# Fitting a minibinder to the ribonuclease P protein

This site on the ribonuclease P protein component from Lutibacter poses a problem of mixed chemistry. Lysines and arginines surround exposed hydrophobic side chains and a stretch of strand, with a glutamate among them. A binder has to cover nonpolar surface while leaving nearby polar groups either a partner or access to water.

Target sequence: MRSILGKEEKLKHRKLIEQLFKEGLRINSNGIQLVYLKIQHKGTFPIKVGFSVPKRIMKLAVDRNRLKRRMREVYRKNKHLFYKNISEQYIFMFIYTAKDELKYLEIEELILNLQLKFINKIEENEKKI

Starting minibinder, 63 residues: MTYDEYVKKLKLNSEEKGVFALGFYFFGGKEAEKKFKKFKAKGDLEKFFKEAMKKAFEDLFND

Co-folded model of the target and the binder:
């Protein structure tokens, strides 16, 4: 079965999104930023996730939607890597920050780099010793 | 000017970095700097944040 990004995995609540941007921690990968926050949310998934391509960066809606789909697909295929070593719930926002339209493979590389940085950041918080 | 250059120029603390980042990405750097300075001088960075969030929600949900 293919991995699917379900409704319960999508970050849609305005208050949670406000909290994420106000209180979230930020990791950059030279073209995509991950904003994340440890916070309990409804549902059983470890992570609720959203994807943003700001209009200031990409003027045409077709281009923004294509980039959002690419980022979403990369996350969907690799979300199990983000789930490793977390025992609490998080909310994520991936924000496109590159000036040019990145190809799928470039986006994949950037998101995998963000995954490594995320795991490194949280390992100290998850260690008891 | 990049986000990191603005962080250094404005000497943003940890809390201000997140607030300014939203403005930087959704207003653009020059407008974000102008609004940030204006609202910070008034002691009302919450209003800066809410304006930036309004712009962000338009981008997130109106495509």
């Amino acid at each position: 079965m293919r991995s699917i990004l379900g409704k319960e995995e999508k970050l849609k609540h305005r208050k949670l999104i406000e909290q994420l941007f106000k209180e979230g921690l930020r990791i950059n990968s030279n073209g995509i930023q991950l904003v994340y926050l440890k916070i309990q949310h409804k549902g059983t998934f470890p992570i609720k996730v959203g994807f943003s391509v700001p209009k200031r960066i990409m003027k045409l809606a077709v281009d923004r939607n294509r980039l959002k789909r690419r980022m979403r697909e990369v996350y969907r295929k690799n979300k199990h890597l983000f789930y490793k070593n977390i025992s609490e719930q998080y909310i994520f926002m991936f924000i496109y920050t590159a000036k040019d339209e990145l190809k799928y493979l470039e986006i994949e590389e950037l998101i995998l780099n963000l995954q490594l940085k995320f795991i490194n950041k949280i390992e100290e918080n998850e260690k008891k010793i | 000017m990049t986000y990191d250059e603005y962080v250094k120029k404005l000497k943003l603390n940890s809390e201000e970095k997140g607030v300014f980042a939203l403005g930087f990405y959704f207003f653009g750097g020059k407008e974000a700097e102008k609004k940030f300075k204006k609202f910070k001088a008034k002691g009302d960075l919450e209003k800066f944040f809410k304006e930036a969030m309004k712009k962000a929600f338009e981008d997130l949900f109106n495509d």

All structures and binding effects here are computed, not measured, and may be mistaken. Each candidate is made from the baseline, the best design so far, and compared with it. Mutations are always in the binder.

## The C-terminal tail

The first candidate carries Asp63→Gln at the binder's tip, where the aspartate forms salt bridges with target Arg64 and Lys68. Note on this mutation: predicted binding stays put. Gln63 finds no lasting partner, and binder Phe49 loses contact with target Phe21. The salt bridges may be worth little, as is common for exposed charges on a flexible end.

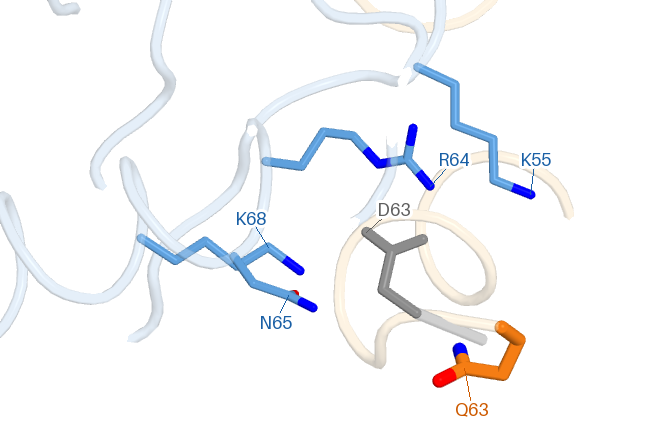
Asp63→Gln near target Lys55, Arg64, Asn65 and Lys68, with the old side chain gray, the new one orange and target residues blue. Only one of the repeated predictions is pictured each time, with dashes for its possible hydrogen bonds; some don't hold up in repeat predictions, and the text doesn't count them.

Asp63→Asn replaces the same salt-bridging acid with an amide of similar size. I'd call it neutral for predicted binding. Asn63 hydrogen-bonds to target Asn65, apparently an even trade.

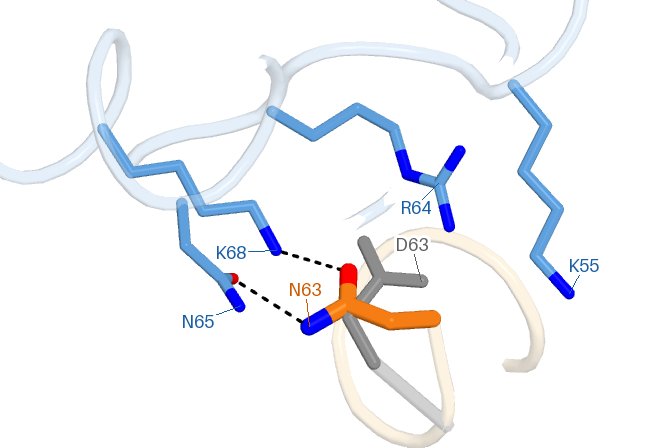
Asp63→Asn beside target Lys55, Arg64, Asn65 and Lys68.

Asp63→Pro exchanges that acid for a rigid ring. With proline included, the binder is expected to track the baseline closely. Pro63 only grazes target Ala61, Arg64 and Asn65, again suggesting that the tip contributes little in this arrangement. The baseline keeps Asp63.

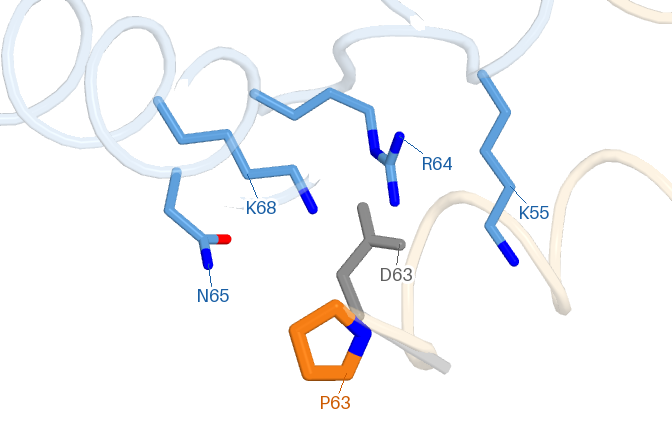
Asp63→Pro with target Lys55, Arg64, Asn65 and Lys68.

## Helix 4 against the target helix

Phe49→Tyr adds a hydroxyl to a ring that rests against target Glu18, Phe21 and Lys22. Predicted binding holds level, and Phe49 stays. Tyr49 lies against target Lys22 and hydrogen-bonds to its backbone, but gives up the other packing, while binder Met53 leaves target Ile17. The polar gain may offset the nonpolar losses.

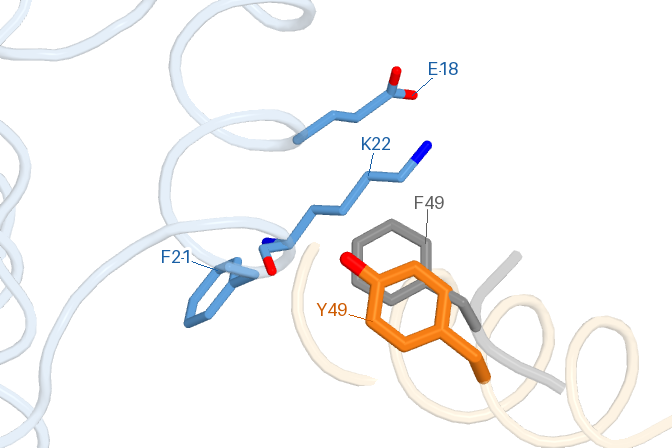
Phe49→Tyr beside target Glu18, Phe21 and Lys22.

One turn along, Met53→Arg alters a side chain nestled against target Ile17, Glu18 and Phe21. I'd call it a loser for predicted binding, and it is dropped. No reliable bound arrangement emerges, so any explanation is tentative. Although target Glu18 offers an opposite charge, arginine may be too polar for the hydrophobic surface beside it.

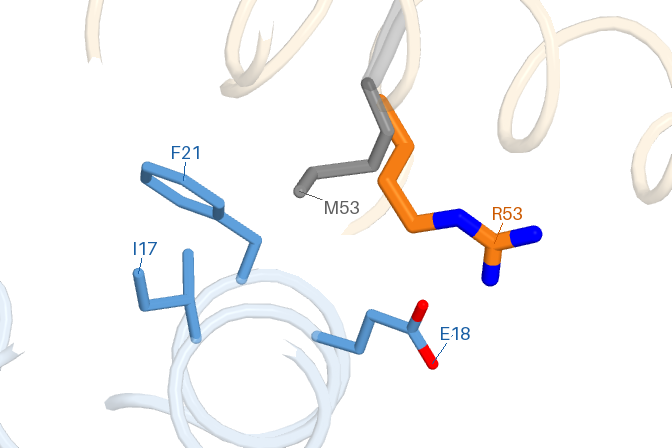
Met53→Arg with target Ile17, Glu18 and Phe21.

## Helix 2 and the target strands

Gly18→Trp puts the largest side chain where glycine just brushes target Phe21 and Arg26. As long as it is included, the binder is predicted to underperform the baseline, so Gly18 remains. The complex cannot be modelled with confidence. Perhaps the helix passes too close to the target to leave room for an indole ring.

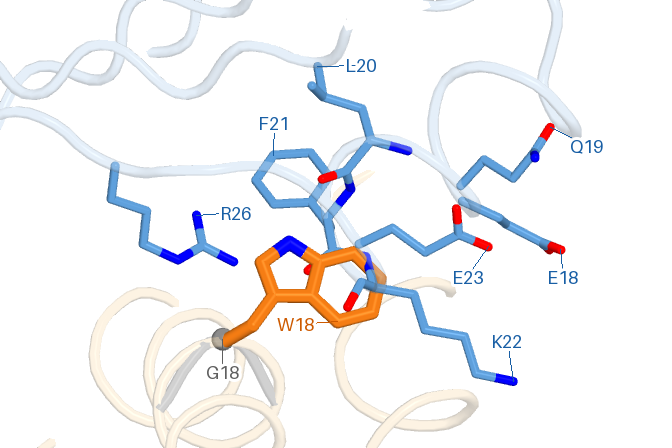
Gly18→Trp, laid onto the earlier design's pose, near target Glu18, Phe21, Lys22 and Arg26.

Next comes Tyr25→Leu. The tyrosine hydrogen-bonds to target Gln33, leans on Gln33 and Thr97, and makes a backbone hydrogen bond to target Arg56. Note on Tyr25→Leu: predicted binding goes up sharply, and this candidate becomes the baseline. Leu25 keeps the backbone bond and now sits against target Ile95. A compact aliphatic group probably suits this part of the sheet better, and the tyrosine's hydrogen bond may have done little more than replace one to water.

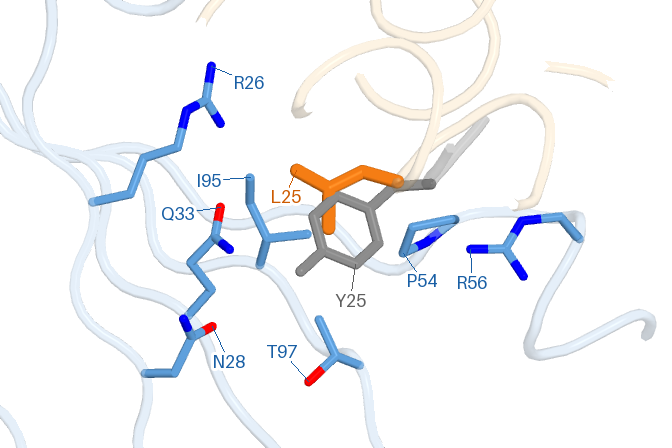
Tyr25→Leu among target Gln33, Arg56, Ile95 and Thr97.

## Around the edges of the interface

Lys50→Glu reverses a charge on helix 4, where the lysine makes glancing contact with target Glu18. I'd count this a loss for predicted binding, and Lys50 is retained. Glu50 has no stable target partner. Binder Phe61 gains packing with target Lys12, but binder Phe26 and Phe57 lose theirs with target Phe21 and Glu18, respectively. Repulsion from Glu18 is a plausible cause: even on a basic target, the local charge can be negative.

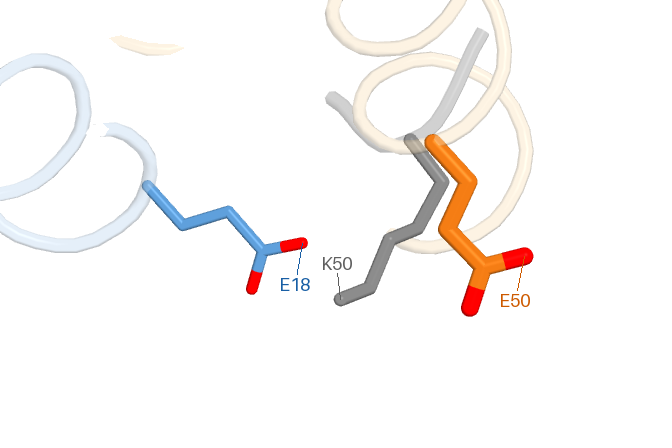
Lys50→Glu beside target Glu18.

Asp63→Asn returns, now alongside Leu25, again removing the salt bridges to target Arg64 and Lys68. With it in place, the binder is expected to stay close to the baseline, which is unchanged. Asn63 merely skims target Lys55, Arg64, Asn65 and Lys68, consistent with a loosely held tip.

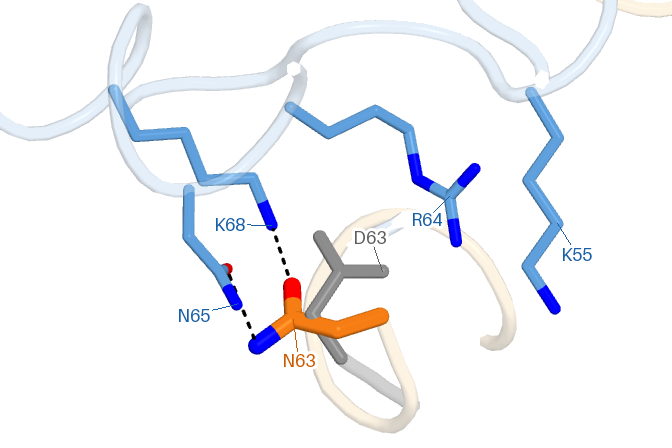
Asp63→Asn near target Lys55, Arg64, Asn65 and Lys68.

Asp63→Gln also returns, replacing the same salt-bridging aspartate. Predicted binding stays put, and the mutation is not adopted. Gln63 makes a backbone hydrogen bond to target Lys55, while binder Phe61 slips off target Ile17. These changes may be minor or may cancel.

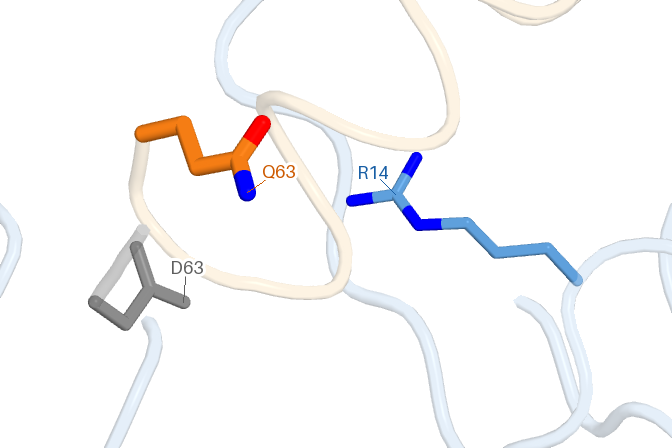
Asp63→Gln with target Arg14, the old binder laid onto the new pose.

On helix 2, Ala21→Lys lengthens a side chain that sits against target Arg26. I'd call it a loser in the binding predictions, and the baseline keeps alanine. Lys21 still lies against Arg26, so the partner is unchanged, and the likely cost is bringing positive charges together.

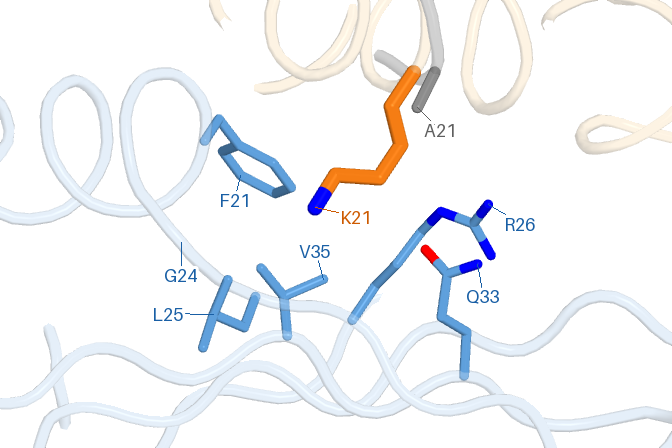
Ala21→Lys near target Phe21, Arg26, Gln33 and Val35.

## Where helix 4 meets the tail

The next candidate combines Phe57→Glu with Asp63→Gln. Phe57 lies across target Arg14, Ile17 and Glu18, while Asp63 pairs with target Arg64 and Lys68. As long as both mutations are included, the binder is predicted to outbind the baseline, and both are carried forward.

Glu57 forms a salt bridge with target Arg14. Gln63 settles against target Lys12, Gly50 and Phe51, hydrogen-bonding to the Phe51 backbone and, through its own backbone, to target Arg72. Binder Asp59 gains hydrogen bonds to target Ser52 and the Val53 backbone, although some packing on target Phe21 and Arg26 is lost. Gln63 alone was neutral, so Glu57 may act by itself or help the tail reseat; no candidate separates these possibilities.

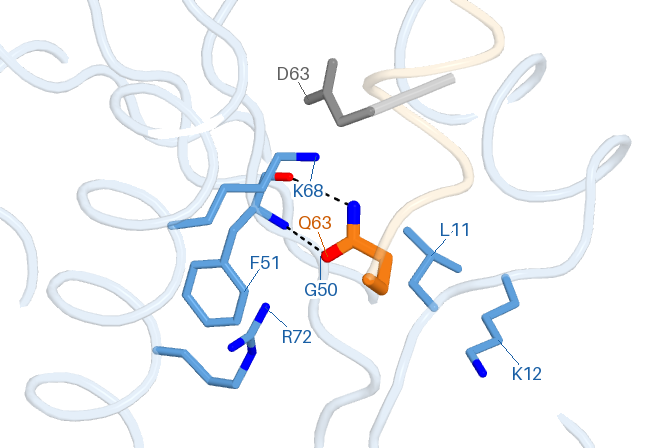
Asp63→Gln among target Lys12, Gly50, Phe51 and Arg72, the old binder laid onto the new pose.

Asp59→Leu swaps an acid for a hydrocarbon of similar shape. Besides its bonds to target Ser52 and Val53, the aspartate holds target Lys68 through a salt bridge and a backbone hydrogen bond. Note on Asp59→Leu: predicted binding falls steeply, and Asp59 stays. The candidate has no dependable placement on the target. Leucine presumably covers polar groups without being able to satisfy them.

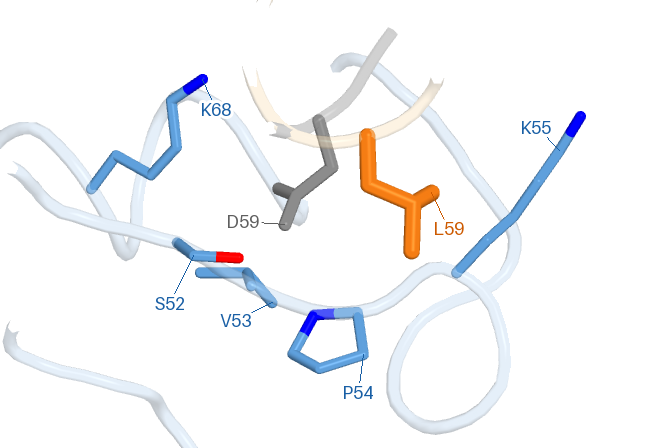
Asp59→Leu with target Ser52, Val53, Pro54, Lys55 and Lys68.

Leu22→Ile and Gln63→Asn come together. Leu22 touches target Phe21, and Gln63 sits against target Lys12, Gly50 and Phe51. I'd call the pair a heavy loser for predicted binding, and neither is kept. Ile22 still meets Phe21, but Asn63 has no steady partner. Binder Asp59 loses its salt bridge to target Lys68, and binder Glu57 approaches the like charge of target Glu18. The shorter amide may fail to reach the strand, or the branched isoleucine may disturb helix 2; the blame cannot be divided.

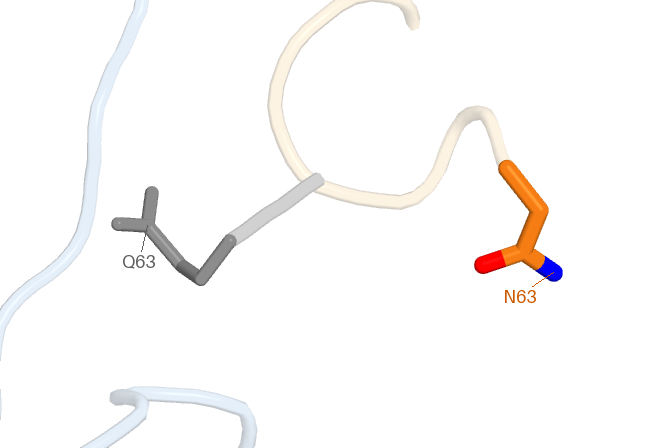
Gln63→Asn, the old binder laid onto the new pose, with no target residue near enough to draw.

Phe61→Glu replaces a ring that rests on target Lys12, Arg14 and Ile17. With this mutation, the binder is expected to fall far short of the baseline, so Phe61 remains. Glu61 makes a backbone hydrogen bond to target Lys68 but no salt bridge. Binder Asn62 and Gln63 lose their backbone bonds to target Lys68 and Arg72, and binder Leu60 leaves target Phe21. Lysine and arginine have long hydrocarbon stems, so this spot may suit a nonpolar group despite its positive surroundings.

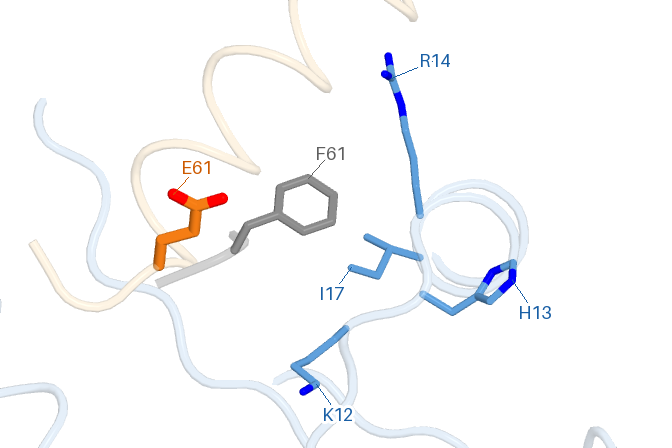
Phe61→Glu beside target Lys12, His13, Arg14 and Ile17.

Phe49→Glu is paired with Phe61→Tyr. The first ring covers target Glu18, Phe21 and Lys22, and the second covers target Lys12, Arg14 and Ile17. Predicted binding goes down a long way, and the pair is discarded. There is no trustworthy complex to inspect. An acid in place of a ring beside target Glu18 is a reasonable suspect, but Tyr61 is not tested alone and could contribute.

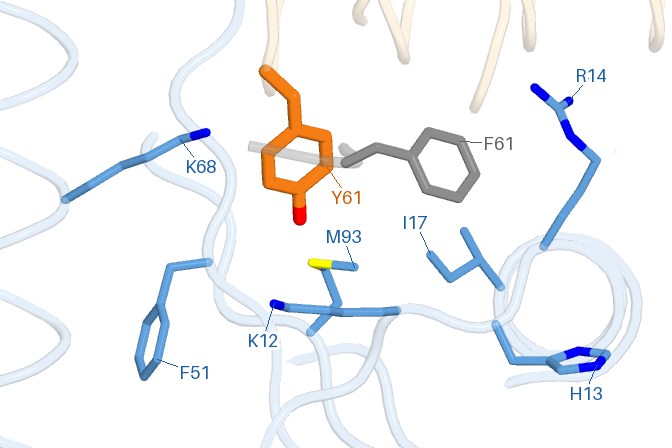
Phe61→Tyr, laid onto the earlier design's pose, near target Lys12, Arg14, Ile17, Phe51 and Met93.

## Packing around target Phe21 and Ile17

Ala21→Leu enlarges a residue that, in the current baseline, only lightly touches target Arg26. I'd call it a winner for predicted binding, and it joins the baseline. Leu21 reaches target Phe21, while on helix 1 binder Tyr3 packs against target Arg26 and binder Asp4 forms a salt bridge with it. Unlike lysine, leucine adds bulk without charge, which probably lets it cover the aromatic ring without repelling the arginine.

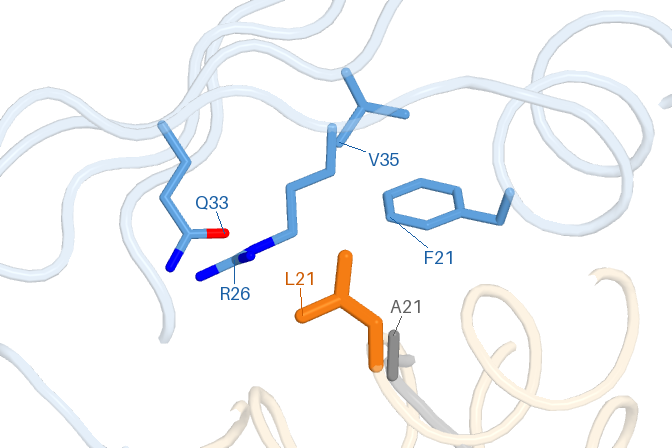
Ala21→Leu among target Phe21, Arg26, Gln33 and Val35.

Phe61→Val shrinks the side chain lying on target Lys12, Arg14 and Ile17. With valine included, the binder is predicted to track the baseline closely, and Phe61 is retained. Val61 scarcely reaches those residues, and binder Asn62 loses its backbone bond to target Lys68, but binder Leu60 picks up packing on Ile17. Set beside the glutamate result, this suggests that nonpolar character matters more here than the ring itself.

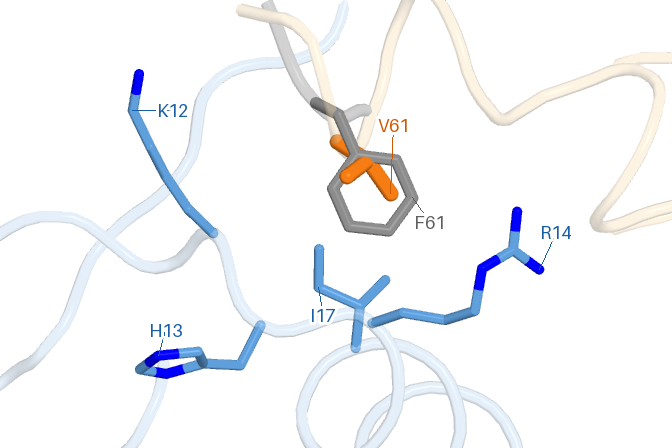
Phe61→Val beside target Lys12, His13, Arg14 and Ile17.

## The whole interface

The best design overall carries Ala21→Leu, Tyr25→Leu, Phe57→Glu and Asp63→Gln. Its predicted binding is far better than that of the start, and its interface is modelled with confidence.

Final sequence: MTYDEYVKKLKLNSEEKGVFLLGFLFFGGKEAEKKFKKFKAKGDLEKFFKEAMKKAEEDLFNQ

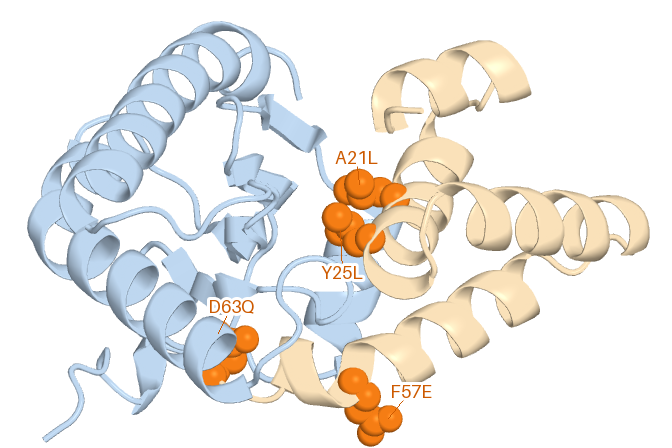
The final complex, with the target pale blue, the binder pale orange and side chains that differ from the start as orange spheres.

The predictions favor nonpolar side chains across the middle of the interface. On helix 2, that means leucine at 25 against target Ile95 and leucines at 21 and 22 against target Phe21, with binder Phe26 on target Pro54. On helix 4, binder Phe49, Met53 and Leu60 lie along the target helix around Glu18 and Phe21. Position 49 also accepts tyrosine, and position 61 takes phenylalanine or valine.

Around that center, they favor polar groups with specific partners. Aspartate at 59, engaging target Ser52, Val53 and Lys68, appears especially important. Glutamate at 57 and glutamine at 63 are favored as a pair, reaching target Arg14 and the Phe51 backbone, whereas changing position 63 alone in the earlier baselines makes little difference.

They argue against positive charge at binder positions 21 and 53, glutamate at 50 and 61, great bulk at 18 and a hydrophobic replacement at 59. Ile22 with Asn63, and Glu49 with Tyr61, are disfavored as pairs. Although the target is basic, the predictions favor an acid only where it finds a particular partner.